# Shaping a nanobody against a transcriptional regulator

The target is a transcriptional regulator, or possibly one domain of it. The site the nanobody covers is a largely helical surface rich in glutamate and aspartate, bordered by a loop near the target's N-terminus.

Target sequence: MNQNILFPDLQDWDEKTQSVVFPAQVQGANIECRIGLSKLSEMALTLLKSTDSDIKEKALNLFEEYRFDIEEEVETLIELESFDEQGRLVVK

Starting nanobody: EVQLVESGGGLVQPGGSLRLSCAASGFTLSDYSMHWVRQAPGKGLEWIGRIFRSGYANYAPSLKSLVTISRDNSKNTLYLQMNSLRAEDTATYYCVRRAREGGRSYFDHWGQGTTVTVSS

Predicted structure:
């Protein structure tokens, strides 16, 4: 089943979980998506050190560079209906 | 003209290994997410895995320990390495390009397929 999935350019950083948080619009509904440092590092094949003082800037820059790959993973999770208990899509 | 041509299929014994190739032309392989899917006789399509533009690959959970996707950008060629082959891996294997246009993402170009038969 083809779905229209849009990814607004509204990503942000969650310092508590050290994750990039970004929306997906699935058939008009907003779904919260997340990718943590470990998975972002894997998908971009780029080392991210959680202890770096500029880790937020590094993570957001890397997310932007590889956002289309990350968004494709989210599209896969949607097709597989792999939502967590809170209705979020966590790229793990 | 975009073309994907698979090769390397054939008859293998259970427990064997096989590497499939997918030669791409008309586009740069590393500009797209590239996928392998397969179709066993009389069955639906089964997604095997993909390699992202970064070079990172991931796989269907049931196949994760058995397959590896790689590419050689200098040859514009995608590979699927399969190990510990079983009869259930008998299928036609396709390499597929994933495109996004507007708000839609879909498989826009398919190879002709290469057939793998696993039989004792």
């Amino acid at each position: 089943m083809n779905q229209n999935i849009l990814f607004p350019d509204l990503q942000d950083w969650d310092e508590k979980t050290q994750s990039v948080v970004f929306p997906a619009q699935v058939q008009g509904a907003n779904i919260e998506c997340r990718i943590g440092l470990s998975k972002l590092s894997e998908m971009a094949l780029t080392l991210l050190k959680s202890t770096d003082s500029d880790i937020k800037e590094k993570a957001l820059n890397l997310f932007e560079e590889y956002r289309f790959d990350i968004e494709e993973e989210v599209e896969t999770l949607i097709e597989l209906e792999s939502f967590d208990e809170q209705g979020r899509l966590v790229v793990k | 003209e975009v073309q994907l041509v698979e090769s390397g299929g054939g008859l293998v014994q259970p427990g064997g290994s096989l590497r499939l190739s997918c030669a791409a032309s008309g586009f740069t392989l590393s500009d797209y997410s590239m996928h392998w899917v397969r179709q066993a006789p009389g069955k639906g399509l089964e997604w095997i895995g993909r390699i992202f533009r970064s070079g990172y690959a991931n796989y269907a959970p049931s196949l994760k320990s058995l397959v590896t996707i790689s590419r050689d950008n200098s040859k514009n060629t995608l590979y699927l390495q399969m190990n510990s082959l079983r009869a259930e891996d008998t299928a036609t294997y396709y390499c597929v390009r994933r495109a996004r246009e507007g708000g839609r993402s879909y498989f826009d170009h398919w190879g002709q397929g290469t057939t793998v038969t696993v039989s004792s």

All structures and binding effects described here come from computation rather than experiment. Residues are numbered sequentially along each chain, not by an antibody scheme, and every substitution is in the nanobody. Each variant is built on and compared with the working design, the best so far.

## 1. What do p.Phe52His and p.Arg104Asn do together?

Predicted affinity decreases. In the starting design, Phe52 in CDR2 rests against target Met43, Asp69 and Glu72, while Arg104 in CDR3 only grazes the target's N-terminal loop. Polar histidine may suit the methionine less well, but the variant has no reliable pose to show this.

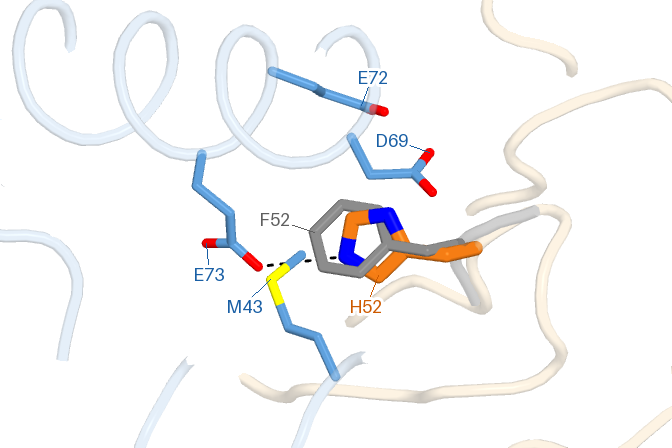
The p.Phe52His substitution, old side chain gray and new orange, with target Met43, Asp69, Glu72 and Glu73 in blue. Only one of the repeated predictions is pictured each time, with dashes for its possible hydrogen bonds; some don't hold up in repeat predictions, and the text doesn't count them.

## 2. How does the design respond to p.His35Lys and p.Arg98His?

The modelled interaction gets weaker. His35 in CDR1 hydrogen-bonds to target Glu72, and Arg98 in CDR3 forms salt bridges with target Glu75 and Glu79. The new contacts are uncertain, though a mostly neutral histidine is unlikely to replace those charge pairs.

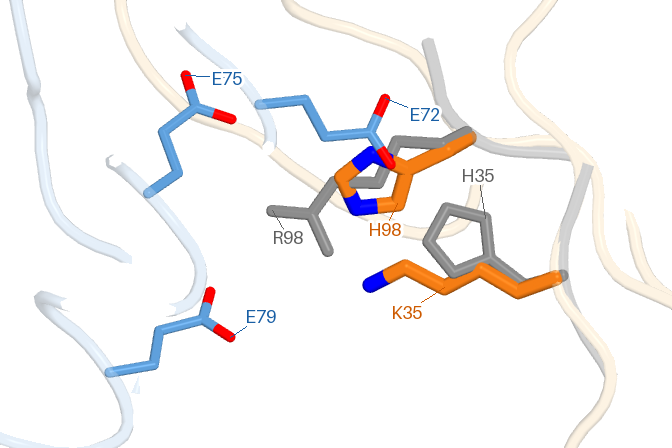
The p.Arg98His and p.His35Lys variant laid onto the earlier pose, beside target Glu72, Glu75 and Glu79.

## 3. What comes of p.Asn58Ser with p.Arg98Thr?

This pair lowers predicted affinity and leaves the binding geometry unclear. Serine may be too short to keep the hydrogen bond from Asn58 in CDR2 to target Glu73, and threonine has neither the reach nor the charge of Arg98.

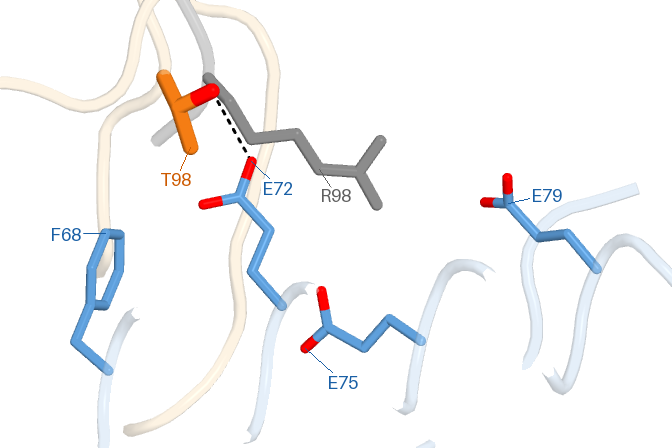
The p.Arg98Thr substitution near target Phe68, Glu72, Glu75 and Glu79.

## 4. What happens with p.Gly102Arg and p.Arg104Asn?

The modelled interaction gets stronger, and this becomes the working design. Gly102 in CDR3 has no steady contact, whereas Arg102 forms salt bridges with target Asp9 and Glu71, hydrogen-bonds to the backbone of target Phe7 and leans on target Phe68. Asn104 hardly engages.

The arginine's contacts plausibly outweigh its closeness to positively charged target Arg67 and the loss of binder Arg100's salt bridge to target Glu71, although neither substitution is tested alone.

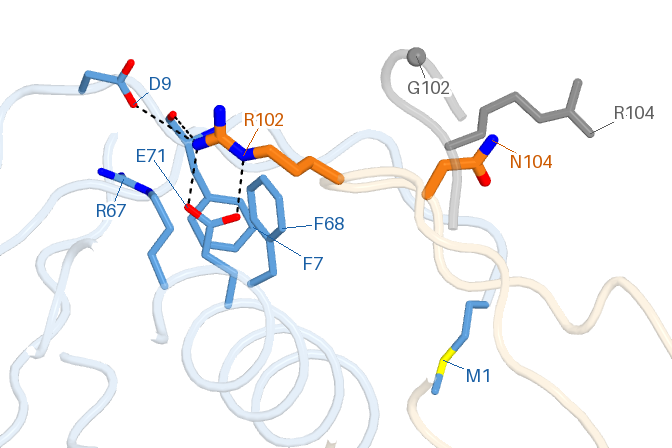
The p.Gly102Arg and p.Arg104Asn substitutions, with the old binder laid onto the new pose, near target Phe7, Asp9, Arg67, Phe68 and Glu71.

## 5. How do p.Arg50Glu and p.Arg53Ser fare?

Predicted affinity falls. Both CDR2 arginines form salt bridges, Arg50 with target Glu72 and Glu73, and Arg53 with target Asp69. No dependable pose emerges, but removing two positive charges and adding a negative one probably turns attraction into repulsion here.

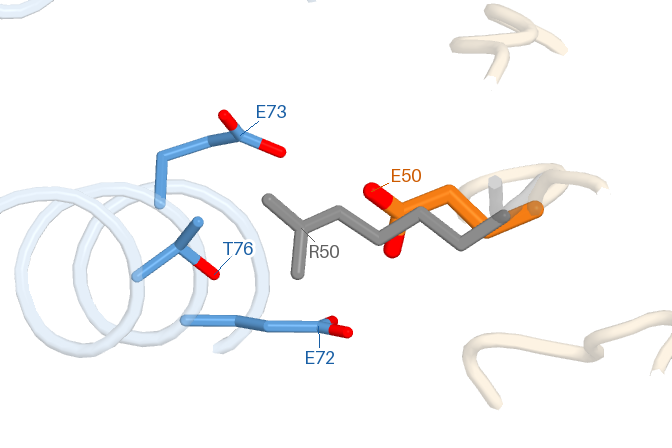
The p.Arg50Glu substitution beside target Glu72, Glu73 and Thr76.

## 6. What is the effect of p.Arg53Phe with p.Asn58Arg?

The modelled interaction gets much weaker. Phenylalanine cannot keep Arg53's salt bridge to target Asp69, and arginine may be too bulky where Asn58 meets target Glu73. The variant cannot be placed with confidence, but its unchanged net charge suggests that the location of a charge matters.

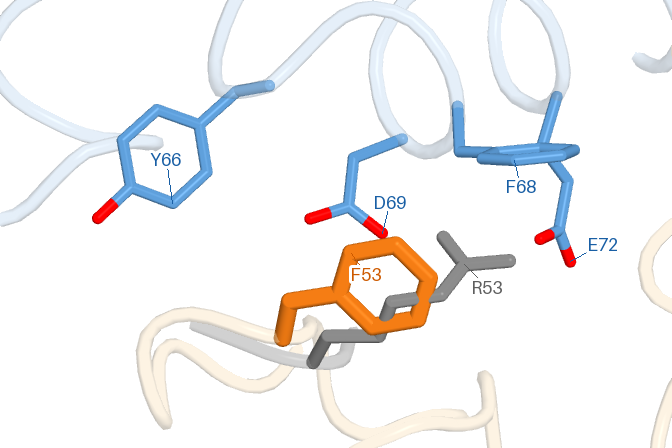
The p.Arg53Phe substitution among target Tyr66, Phe68, Asp69 and Glu72.

## 7. Where do p.Arg98Phe and p.Arg102Gly lead?

Predicted affinity decreases sharply. The working design pairs Arg98 with target Glu72 and Glu75, and Arg102 with target Asp9 and Glu71. Stripping both charges from CDR3 is a likely cause, though the resulting pose is uncertain.

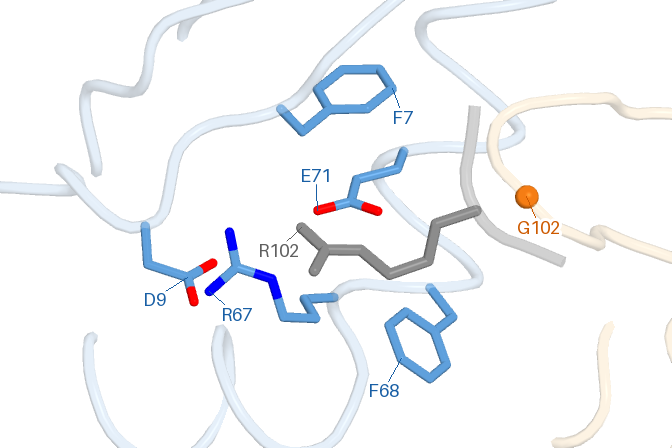
The p.Arg102Gly substitution laid onto the earlier pose, with target Phe7, Asp9, Arg67, Phe68 and Glu71.

## 8. What about p.Arg50Tyr, p.Tyr56Glu and p.Arg102His?

Together they greatly weaken the modelled interaction, leaving no trustworthy pose. Two salt-bridging arginines go, along with Tyr56, a CDR2 residue that lies against target Glu42 and Met43. A glutamate there could repel target Glu42, but the three effects cannot be separated.

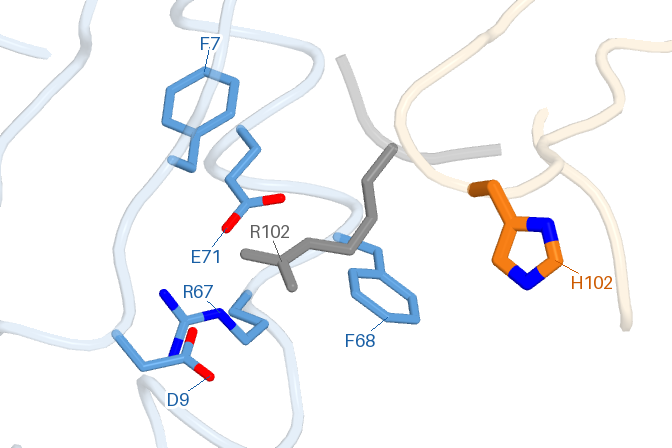
The p.Arg102His substitution laid onto the earlier pose, near target Phe7, Asp9, Arg67, Phe68 and Glu71.

## 9. What does p.Glu101Ser do?

Predicted affinity increases, and Ser101 joins the working design. Glu101 in CDR3 has no steady partner, and serine only brushes target Phe68, so direct contacts explain little. Removing a negative charge near an acidic surface probably helps. Elsewhere, binder Tyr56 gains a hydrogen bond to target Glu42.

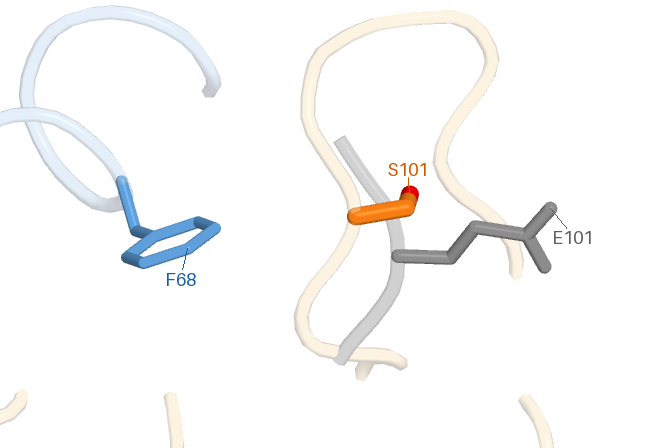
The p.Glu101Ser substitution next to target Phe68.

## 10. How does p.Ser105Lys play out?

The modelled interaction weakens. Ser105 in CDR3 hydrogen-bonds to target Glu75 through both side chain and backbone. Lysine lies against that glutamate but keeps neither bond and forms no salt bridge. Opposite charges apparently need the right geometry as well as proximity.

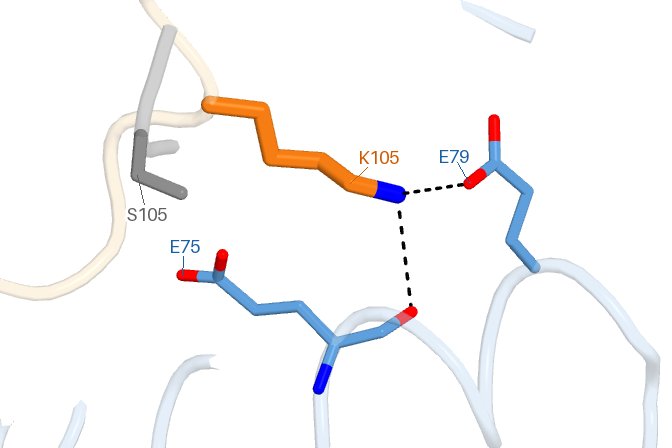
The p.Ser105Lys substitution with target Glu75 and Glu79.

## 11. What follows from p.Gly103Arg?

Predicted affinity goes down. Gly103 in CDR3 lightly contacts target Ile5, Phe7 and Glu75, while arginine merely skims target Ile5. The neighbouring binder residue, Asn104, loses its packing against target Asn4 and its hydrogen bond to the target Ile5 backbone, suggesting that the loop is disturbed for little return.

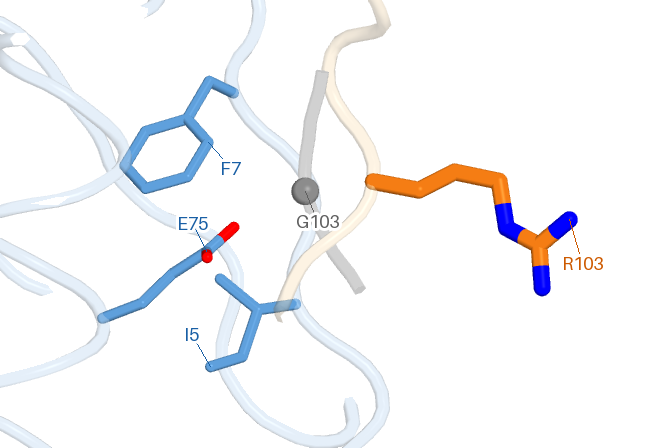
The p.Gly103Arg substitution near target Ile5, Phe7 and Glu75.

## 12. What does p.Phe52His do alone?

It weakens the modelled interaction. Histidine still meets target Met43 and Asp69, and trades contact with target Glu72 for packing and a hydrogen bond with target Glu73. However, binder Arg53 and Tyr56 lose hydrogen bonds to target Asp69 and Glu42 respectively, which may outweigh the gain.

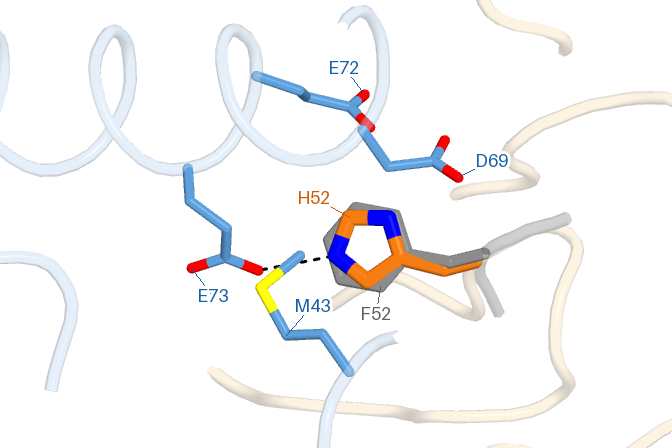
The p.Phe52His substitution beside target Met43, Asp69, Glu72 and Glu73.

## 13. How do p.Gly103Arg and p.Ser105Lys behave as a pair?

Predicted affinity decreases. Arg103 just reaches target Leu6, and Lys105 rests on target Glu75 without serine's hydrogen bonds. Neither new charge finds a salt bridge, so little seems to repay the lost contacts.

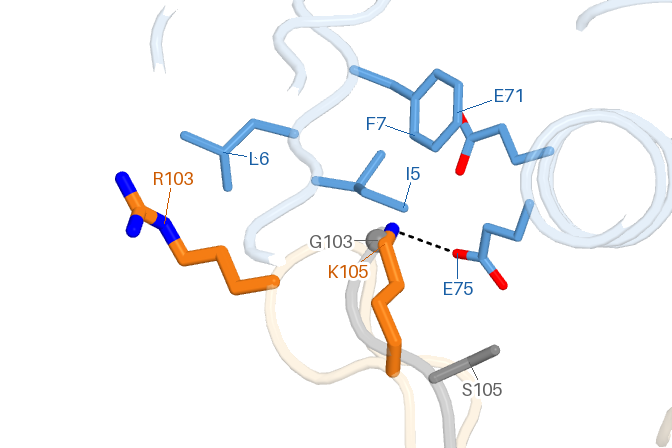
The p.Ser105Lys and p.Gly103Arg substitutions with target Ile5, Leu6, Phe7, Glu71 and Glu75.

## 14. How do p.Arg98Lys, p.Gly103Arg and p.Ser105Lys behave as a trio?

The modelled interaction strengthens, and all three enter the working design. Lys98 stays against target Glu72 but gives up arginine's salt bridges. Lys105 now nestles among target Phe68, Glu71, Glu72 and Glu75, forming salt bridges with Glu71 and Glu75, while Arg103 settles against target Leu6.

Only p.Arg98Lys separates this from variant 13, so it makes the difference in this setting. Perhaps the smaller side chain frees room around target Glu75 for Lys105.

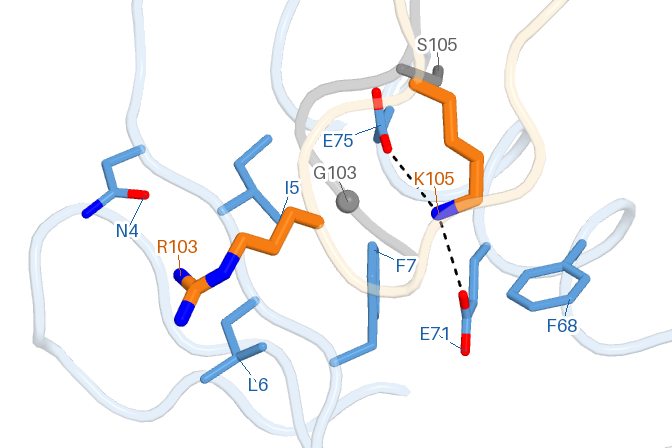
The p.Ser105Lys and p.Gly103Arg substitutions near target Leu6, Phe68, Glu71 and Glu75.

## 15. What does p.Phe52His do in this background?

Predicted affinity drops. Histidine keeps phenylalanine's packing partners and adds hydrogen bonds to target Asp69 and Glu73, and salt bridges appear elsewhere. Yet binder Arg53 and Tyr56 lose the same hydrogen bonds as in variant 12. The contacts do not fully explain the result; partly burying a polar ring may carry a cost.

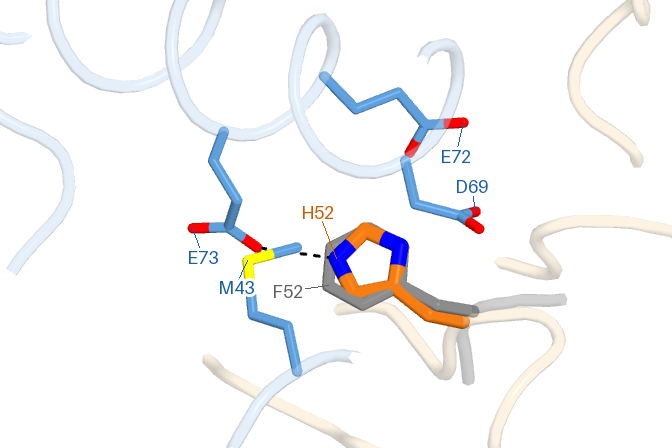
The p.Phe52His substitution among target Met43, Asp69, Glu72 and Glu73.

## 16. What results from p.Phe52Val, p.Arg53Gln and p.Tyr56Met?

The modelled interaction becomes far weaker. Phe52 and Tyr56 both cover target Met43 in the working design, and Arg53 now pairs with target Glu65. Losing two rings and a charge probably undermines CDR2's fit, though there is no reliable pose to inspect.

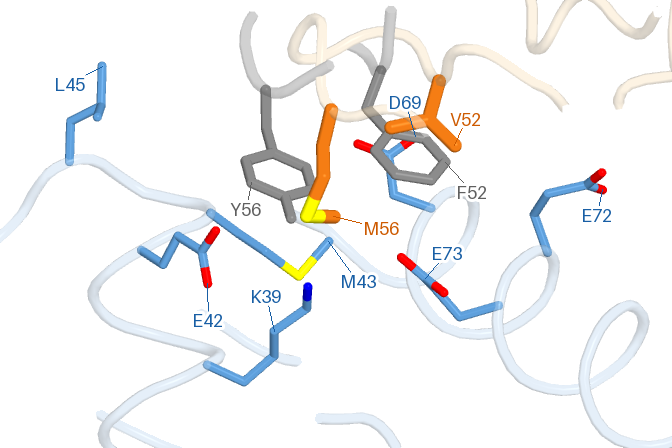
The p.Tyr56Met and p.Phe52Val substitutions near target Lys39, Glu42, Met43, Leu45 and Asp69.

## 17. What happens with p.Tyr56Ala, p.Ser101Lys and p.Arg102Phe?

Predicted affinity falls steeply, and the new contacts are unresolved. Alanine cannot reproduce Tyr56's hydrogen bonds to target Lys39 and Glu42, nor can phenylalanine keep Arg102's salt bridge to target Asp9. Lysine at the peripheral position 101 evidently does not compensate.

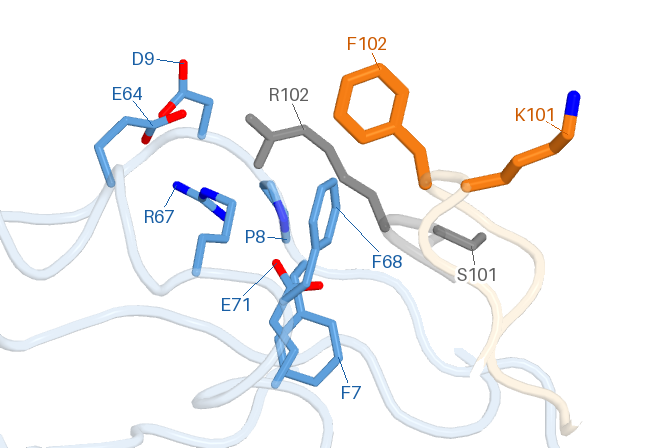
The p.Arg102Phe and p.Ser101Lys substitutions near target Phe7, Asp9, Arg67, Phe68 and Glu71.

## 18. How do p.Leu29Phe and p.Phe52Leu fare?

Predicted affinity rises, and both are kept. Leu52 retains contact with target Met43 and Asp69 and exchanges target Glu72 for Tyr66, plausibly a better partner for a nonpolar side chain. Binder Ser33 shifts its hydrogen bond from target Glu72 to Asp69. Position 29 in CDR1 has no steady target contact before or after, but could contribute by shaping its loop.

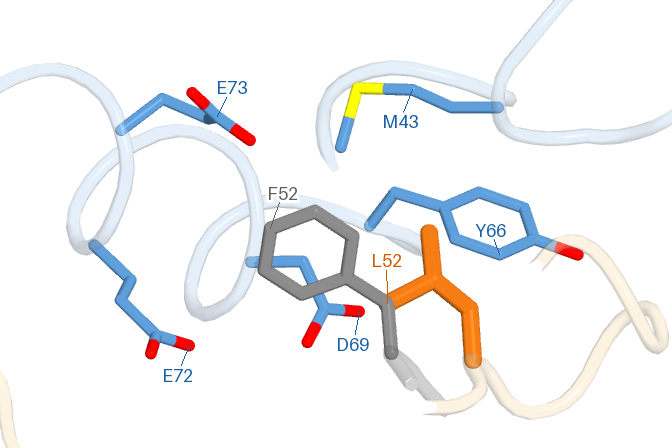
The p.Phe52Leu substitution with target Met43, Tyr66, Asp69, Glu72 and Glu73.

## What this target wants from a binder

Variant 18 is the best design overall, with a far stronger modelled interaction than the start and a confidently predicted interface. It carries p.Leu29Phe, p.Phe52Leu, p.Arg98Lys, p.Glu101Ser, p.Gly102Arg, p.Gly103Arg, p.Arg104Asn and p.Ser105Lys.

Final nanobody: EVQLVESGGGLVQPGGSLRLSCAASGFTFSDYSMHWVRQAPGKGLEWIGRILRSGYANYAPSLKSLVTISRDNSKNTLYLQMNSLRAEDTATYYCVRKARSRRNKYFDHWGQGTTVTVSS

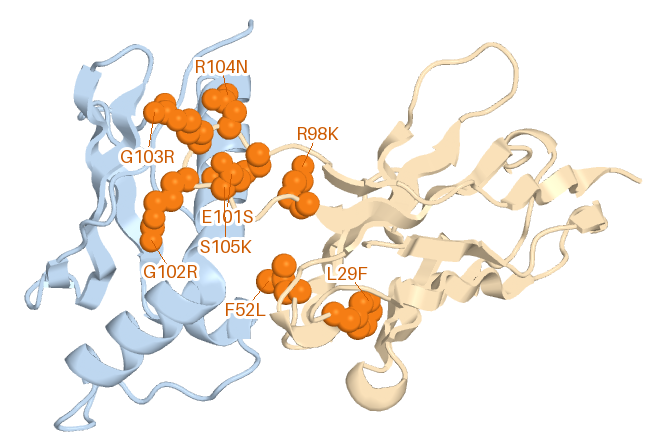
The whole final complex, target pale blue and binder pale orange, with side chains that differ from the start as orange spheres.

The predictions favor positive side chains placed where they can reach particular carboxylates. In CDR2, Arg50 pairs with target Glu72 and Glu73, and Arg53 with target Glu65. In CDR3, Lys98 meets target Glu72, Lys105 meets target Glu71, and Arg102 spans target Asp9, Glu64 and Glu71. Extra charge alone is not enough: Arg103 and Lys105 are favored only in combination with Lys98.

They also favor nonpolar cover around target Met43, supplied by Leu52 and the ring of Tyr56. Small polar residues complete the fit, with Ser54 hydrogen-bonding to the target Met43 backbone and Asn104 to the backbone of target Gln3 and Ile5.

The models argue against histidine at binder position 52, glutamate at 101, and combinations that remove Tyr56 or the positive charges at 50, 53, 98 and 102. Those removals all come alongside other substitutions, so the overall pattern is better supported than the weight of any one position.